# Variants of a nanobody against a PqqD family protein

The target is a PqqD family protein from a Methanophagales archaeon, or possibly one domain of it: MAEVINKKGELAKNQDGTVVLVNEKEQAFQADEPIIAIWQMCDGTRTKEDISTIVIEQTSMTTEDAEKLVSDIIGKLKEVELVT

The starting binder is a nanobody (VHH) of 124 residues: QVQLQESGGGLVQAGGSLRLSCATSTHLSEGYIMAWFRQAPGKEREFVAVLAFAYGLTDYANSVKNRFTISRDNAKNTVYLQMNSLKPEDTAVYYCAASRIMYLAIEELEYDNWGQGTQVTVSS

Computed backbone of the complex, before any changes:
Amino acid sequence: MAEVINKKGELAKNQDGTVVLVNEKEQAFQADEPIIAIWQMCDGTRTKEDISTIVIEQTSMTTEDAEKLVSDIIGKLKEVELVT
Amino acid sequence: QVQLQESGGGLVQAGGSLRLSCATSTHLSEGYIMAWFRQAPGKEREFVAVLAFAYGLTDYANSVKNRFTISRDNAKNTVYLQMNSLKPEDTAVYYCAASRIMYLAIEELEYDNWGQGTQVTVSS
């Protein structure tokens, strides 16, 4: 069974205008805008495959490149506790 | 500098529908988001809906969720706000706005390009 992904934490800005994602332990991680957008897709209704499908449909990426990108991003977000 | 022009406002009876359009002066890349805000007389401007171009993500204010739909024609420089089941409380000047970011934002300070607004009046 594919599990849906739930984002955790908050989007915030540092005083210098840098955008960060802050987990529930108040640890801040600077993220590129595509990472922030994928994190926002993790709204409890989408699996990793659902997110990959959106990236494939909305960009010119190959299926293989999109699936690897999404998998790598979700894996990192899990590692830093920004998704469950 | 991107110019935004709203159109489609007007007077409509409660329960009716209206579609607003926001045309941009140039094509905006997938690195943009566009939003609708509204301001009723004597009130602060409030978020209505946002569309992020990169992945087609949307978000809506709770007061309009399931009644309003934001969309973009991929071939055109235009974003729409379809407003259904209109209520007198939806009476306001509606503004479109744009920002060069790829993720959803609901705070008006995140937007640096604004249209002039279009009046929507919903009579009871």

The target site combines a helical surface (E33, P34, I36, A37, Q40, M41, I54, V55 and Q58), the loop residue T59, and the strand residues L11, A12, K13 and V19. In the starting binder, CDR2 meets the helices through Y55 and L57. CDR3 spans helix and strands through I101, M102, Y103, L104 and E110.

Residues are numbered sequentially along each chain, not by an antibody scheme. All structures are computed predictions, and each outcome comes from scoring the modelled interface rather than from measurement.

## G56->S and E110->Y

The variant with G56->S in CDR2 and E110->Y in CDR3 is superior to the starting design by the score. G56 only grazes target Q58, whereas S56 forms a hydrogen bond with it. Position 110 exchanges a salt bridge with target K13 for packing against the same lysine, and binder L109 now rests against K13 too. An aromatic ring can plausibly lie along a lysine's long side chain, but the gain cannot be assigned to either replacement alone. Both are carried forward.

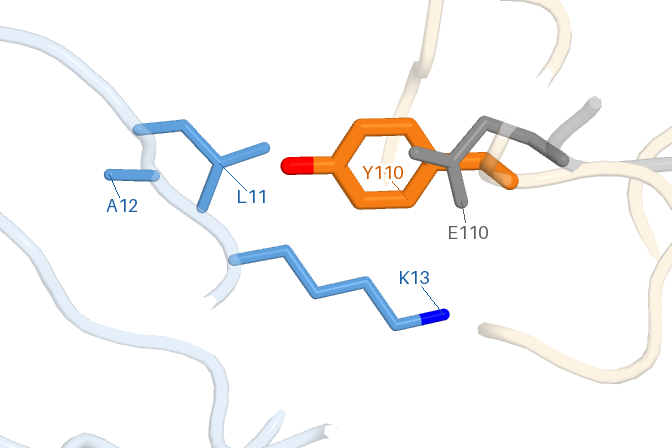
E110->Y is shown with the old side chain in gray, the new one in orange, and target L11, A12 and K13 in blue. Throughout, dashed lines are the polar contacts of just the one model drawn; the text goes by what most predictions agree on, which may be fewer bonds.

## I101->S and Y110->F

Combining I101->S and Y110->F in CDR3 leaves the modelled interaction about level with the best design so far. Serine, like isoleucine, makes only marginal contact with target E33. F110 lies against target K13 as the tyrosine does, and binder Y103 adds contact with target A37. The hydroxyl of Y110 therefore seems dispensable. Neither replacement is kept.

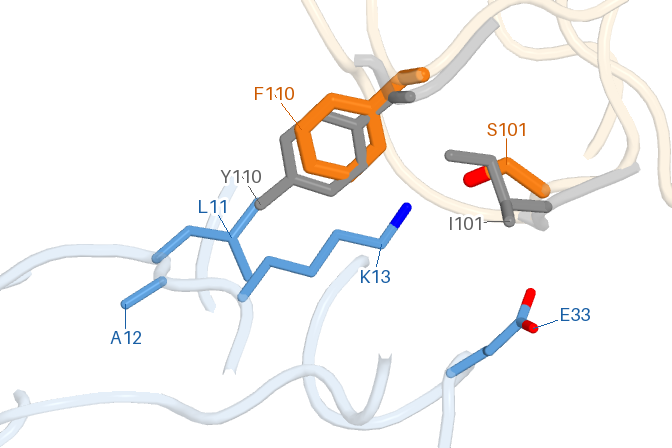
Y110->F and I101->S are shown with target L11, A12, K13 and E33.

## Y55->W

With Y55->W in CDR2, the modelled interaction gets weaker. The tyrosine covers a hydrophobic patch formed by target A37, M41, I54 and V55. Tryptophan retains A37 and M41 and reaches Q58, but leaves I54 and V55. Binder S56 also loses its hydrogen bond to target Q58, and binder M102 its packing against target E33. The larger ring probably fits the patch poorly and disturbs other contacts, and Y55 stays.

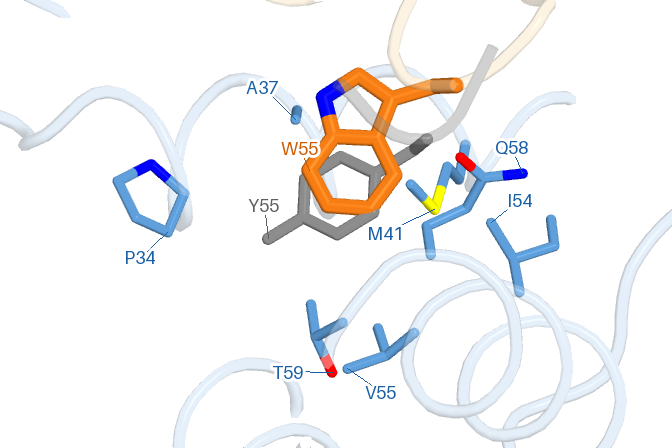
Y55->W is shown among target residues including A37, M41, I54, V55 and Q58.

## Y110->N

The Y110->N variant is far inferior by the score and is set aside. Y110 lies against target K13, but with asparagine the binder cannot be placed reliably, so no new contacts can be read. A likely reason is that a short, neutral amide offers the lysine neither the broad surface of a ring nor the opposite charge of the original glutamate.

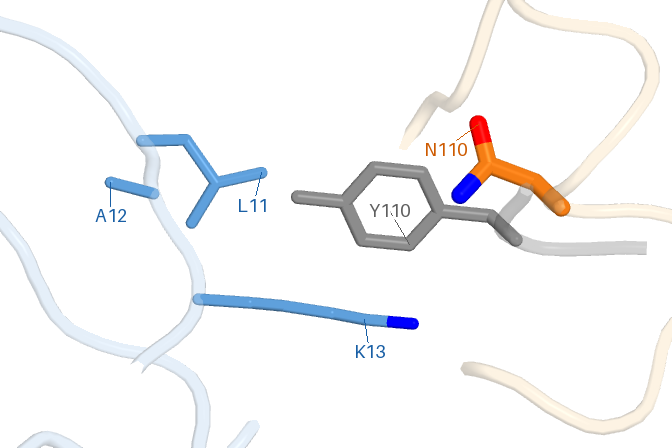
Y110->N is shown beside target L11, A12 and K13.

## Y55->K and Y103->K

Introducing Y55->K and Y103->K together makes the modelled interaction much weaker. In the best design so far, Y55 covers the helical hydrophobic patch, and Y103 sits among target L11, V19, E33 and I36. The variant has no dependable predicted arrangement. Burying charges on these largely nonpolar surfaces is probably costly, although the share of each lysine is unknown. Both tyrosines are retained.

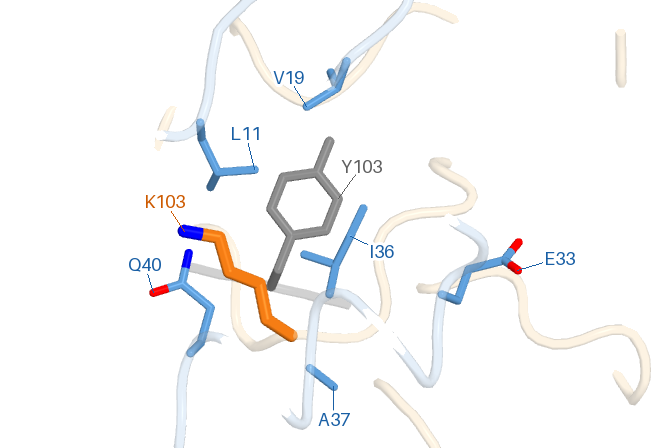
Y103->K is shown with target L11, V19, E33, I36, A37 and Q40.

## E30->R

The CDR1 replacement E30->R strengthens the modelled interaction. Glutamate has no consistent partner on the target, while arginine forms a hydrogen bond to the backbone of target Q58. Arginine is long and ends in hydrogen-bond donors, which probably lets it reach a backbone carbonyl that glutamate cannot use. R30 joins S56 and Y110 in the best design so far.

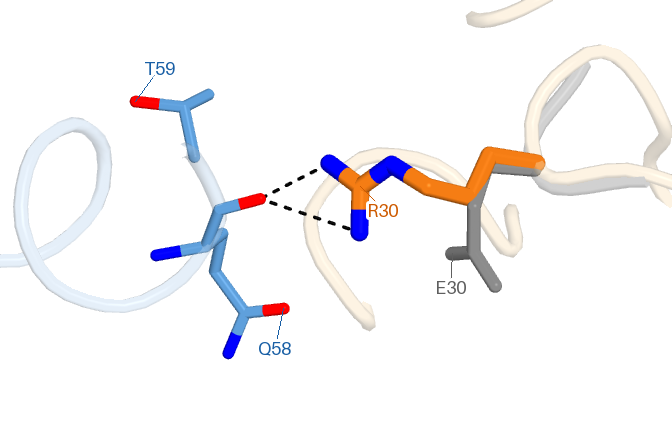
E30->R is shown next to target Q58 and T59.

## Y55->F, S99->G and L109->E

Together, Y55->F in CDR2 and S99->G and L109->E in CDR3 give a variant that is superior by the score. F55 keeps target A37, M41, I54 and V55 and adds Q58. Position 99 has no persistent contact before or after, and E109 only brushes target K13, against which the leucine rests. Elsewhere, binder M102 gains packing with target P34, and binder Y103 with target A37. CDR3 may settle more closely onto the helix, but no single replacement can take the credit. All three are carried forward.

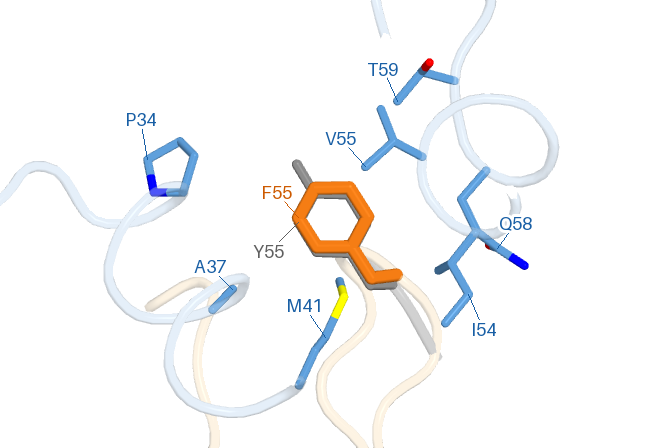
Y55->F is shown with target residues including A37, M41, I54, V55 and Q58.

## S56->G and I101->F

The modelled interaction weakens when S56->G is paired with I101->F. Glycine gives up the hydrogen bond to target Q58, and phenylalanine only skims target E33, where isoleucine makes a packing contact. Either loss could contribute, and neither replacement is kept.

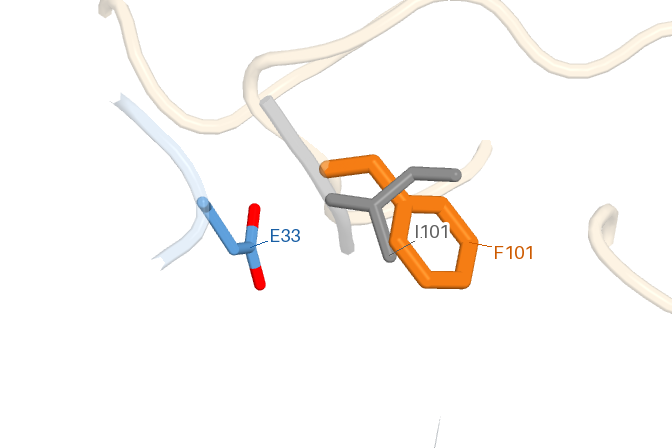
I101->F is shown beside target E33.

## M102->L, E109->S and Y110->D

The CDR3 variant with M102->L, E109->S and Y110->D is inferior by the score and is not retained. L102 preserves the backbone hydrogen bond to target E33 and the packing with E33 and P34. Position 109 remains at the fringe of target K13. D110 forms a salt bridge with K13 in place of the ring's packing, and binder I101 loses its packing with E33. The result fits a preference for a ring over an acid at position 110, though the other replacements may also matter.

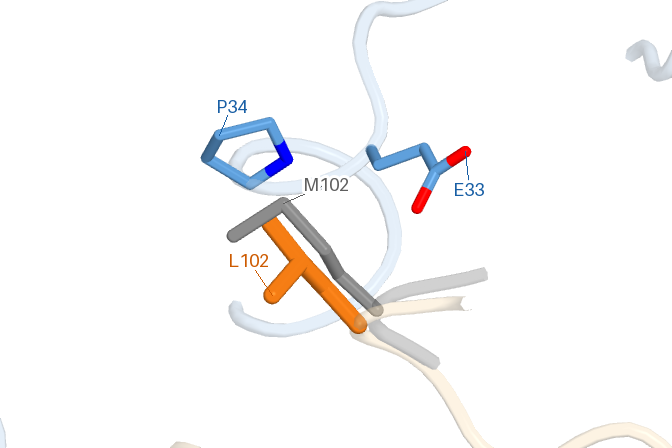
M102->L is shown with target E33 and P34.

## F55->Y

Restoring tyrosine through F55->Y makes no appreciable difference by the score. Both rings cover target A37, M41, I54 and V55, and only the contact with Q58 is lost. This suggests that the earlier gain from Y55->F, S99->G and L109->E owes more to one or both CDR3 replacements than to the phenylalanine. The best design so far keeps F55.

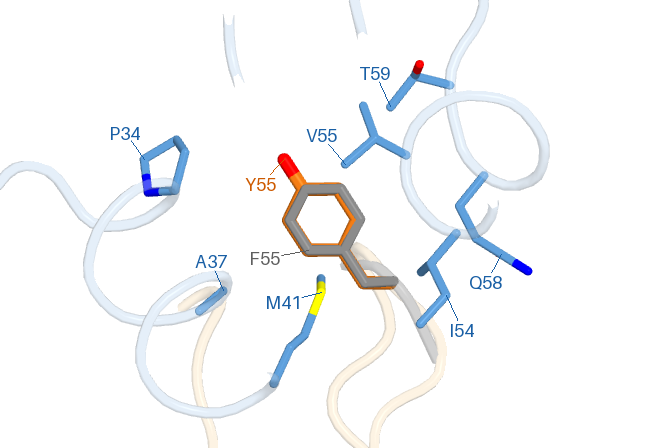
F55->Y is shown among target residues including A37, M41, I54, V55 and Q58.

## F55->V, L104->G and Y110->V

With F55->V, L104->G and Y110->V, the modelled interaction becomes far weaker. These replacements shrink the side chains that meet the target's helical hydrophobic patch, Q40 and K13, respectively, and the prediction no longer settles on a trustworthy complex. Lost packing surface is a plausible cause, and glycine may also loosen the backbone through which position 104 bonds to target Q40. The effects cannot be separated, and the variant is dropped.

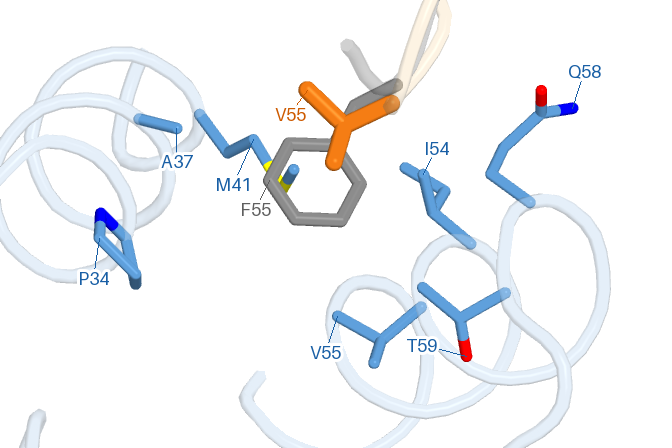
The binder's F55->V is shown with target residues including A37, M41, I54 and the target's own V55.

## I101->F

On its own, I101->F is inferior by the score to the best design so far. Isoleucine rests against target E33, while phenylalanine hardly reaches it. In this setting the branched side chain appears to fit better than the flat ring, and I101 stays. The earlier decline with S56->G and I101->F therefore need not reflect the loss of the serine.

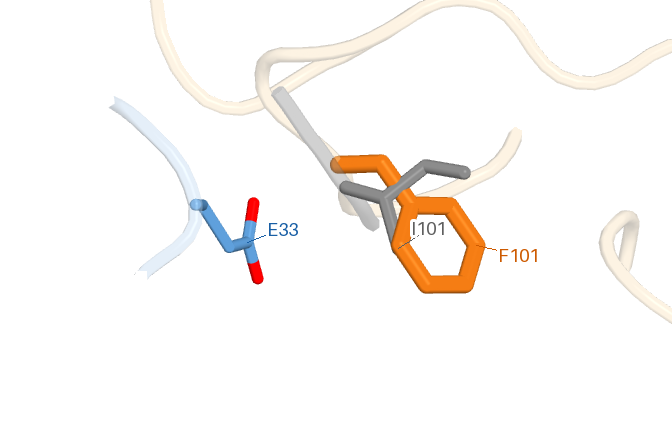
I101->F is shown with target E33.

## L104->S

L104->S sharply weakens the modelled interaction and is not kept. L104 both lies against target Q40 and forms a backbone hydrogen bond to it, whereas the serine variant's placement is too uncertain to describe. Serine has the same backbone groups, so the leucine side chain seems to matter, perhaps by supplying nonpolar packing and holding the loop in position for that bond.

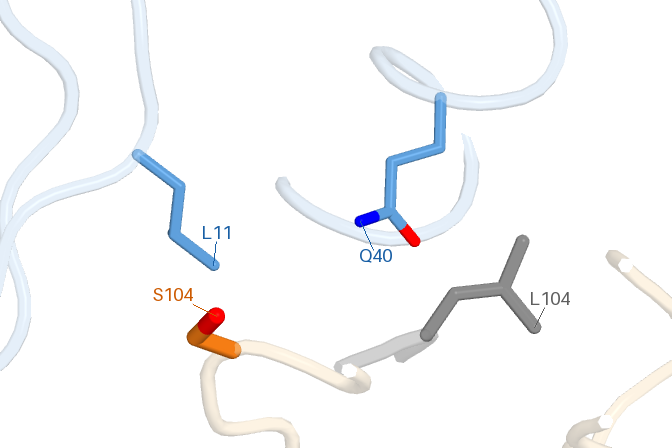
L104->S is shown near target L11 and Q40, with the variant laid onto the earlier design's pose.

## R30->K, Y103->R and L104->R

The variant carrying R30->K, Y103->R and L104->R is far inferior by the score. Beforehand, R30 bonds to the backbone of target Q58, Y103 contacts target L11, E33, I36 and A37, and L104 engages target Q40. Afterwards, no reliable binding geometry is predicted. Adjacent arginines probably suit this largely nonpolar area poorly, in line with the other variants that put polar residues at 103 or 104. The effect of K30 is unresolved, and none of the three is adopted.

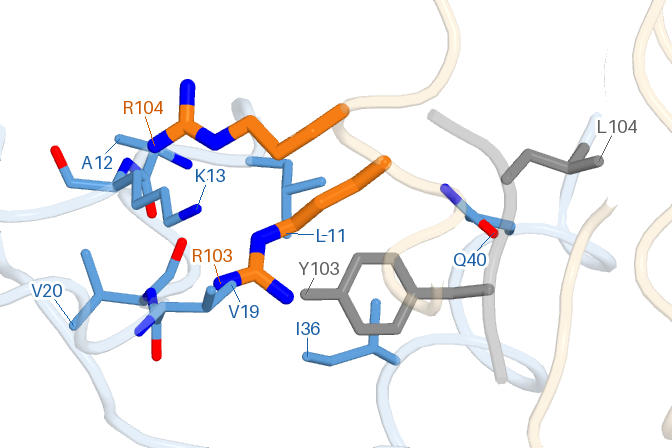
Y103->R and L104->R are shown with target residues including L11, K13, V19, I36 and Q40, with the variant laid onto the earlier design's pose.

## I33->S, F55->Y and S56->G

When I33->S in the binder's CDR1 accompanies F55->Y and S56->G, the modelled interaction gets stronger. Binder position 33 makes no lasting target contact in either form. Y55 holds only target A37 and M41, G56 loses the hydrogen bond to target Q58, and binder I101 loses its packing with target E33. The contacts do not explain the gain. An indirect effect of S33 on loop shape is possible but is not isolated. All three replacements are carried forward.

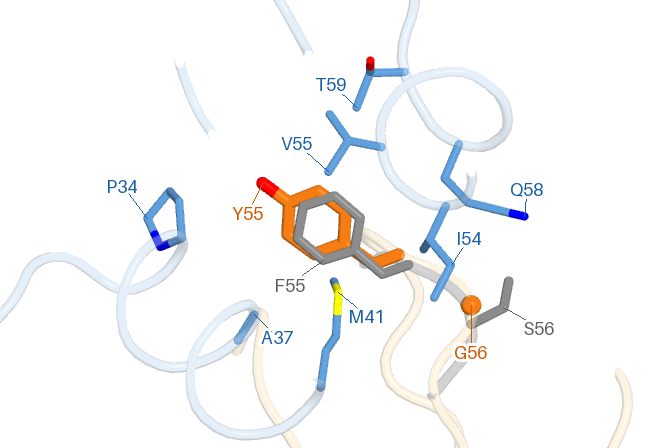
F55->Y and S56->G are shown with target residues including A37, M41, I54, V55 and Q58.

## I101->F in the design with S33, Y55 and G56

Applied to this design, I101->F is superior by the score and is kept. Both isoleucine and phenylalanine make only glancing contact with target E33, and binder Y103 loses contact with target A37, so the contacts again offer no clear cause. The same replacement is unfavorable in the design where I101 rests against E33. Here that packing is already gone, which may remove the cost of replacing it.

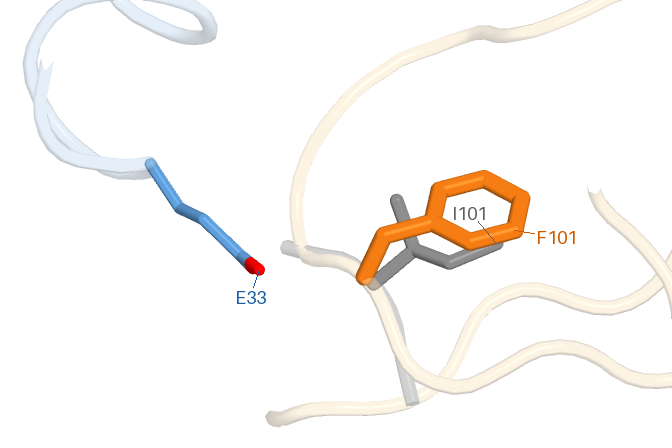
I101->F is shown next to target E33.

## The final design

The best design overall carries E30->R, I33->S, S99->G, I101->F, L109->E and E110->Y, with positions 55 and 56 back at their starting residues. It is far superior to the start by the score, and its interface is predicted with confidence.

Its sequence is: QVQLQESGGGLVQAGGSLRLSCATSTHLSRGYSMAWFRQAPGKEREFVAVLAFAYGLTDYANSVKNRFTISRDNAKNTVYLQMNSLKPEDTAVYYCAAGRFMYLAIEEEYYDNWGQGTQVTVSS

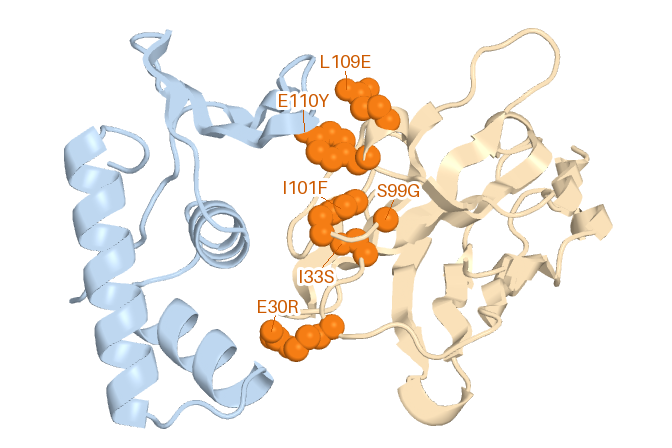
The whole final complex is shown with the target in pale blue, the binder in pale orange, and the side chains that differ from the start as orange spheres.

## What this target wants from a binder

The predictions favor a hydrophobic core built from CDR2 and CDR3. Binder position 55 suits tyrosine or phenylalanine, which covers target A37, M41 and I54, with binder L57 alongside. In CDR3, Y103 sits among target L11, V19, E33 and I36. Its neighbors each combine packing with a backbone hydrogen bond, M102 at target E33 and L104 at target Q40.

Around this core, the predictions favor arginine at binder position 30, bonding to the backbone of target Q58, and an aromatic ring at 110 against target K13. In the final design, binder E109 adds a backbone hydrogen bond to K13. A hydrogen bond from position 56 is dispensable, and phenylalanine at 101 helps only in the tested setting with S33, Y55 and G56.

The predictions disfavor tryptophan at 55 and, much more strongly, serine at 104 or asparagine at 110. Positive charges at 55, 103 and 104, and small side chains at 55, 104 and 110, also accompany much weaker modelled binding, although that evidence comes mainly from combined replacements.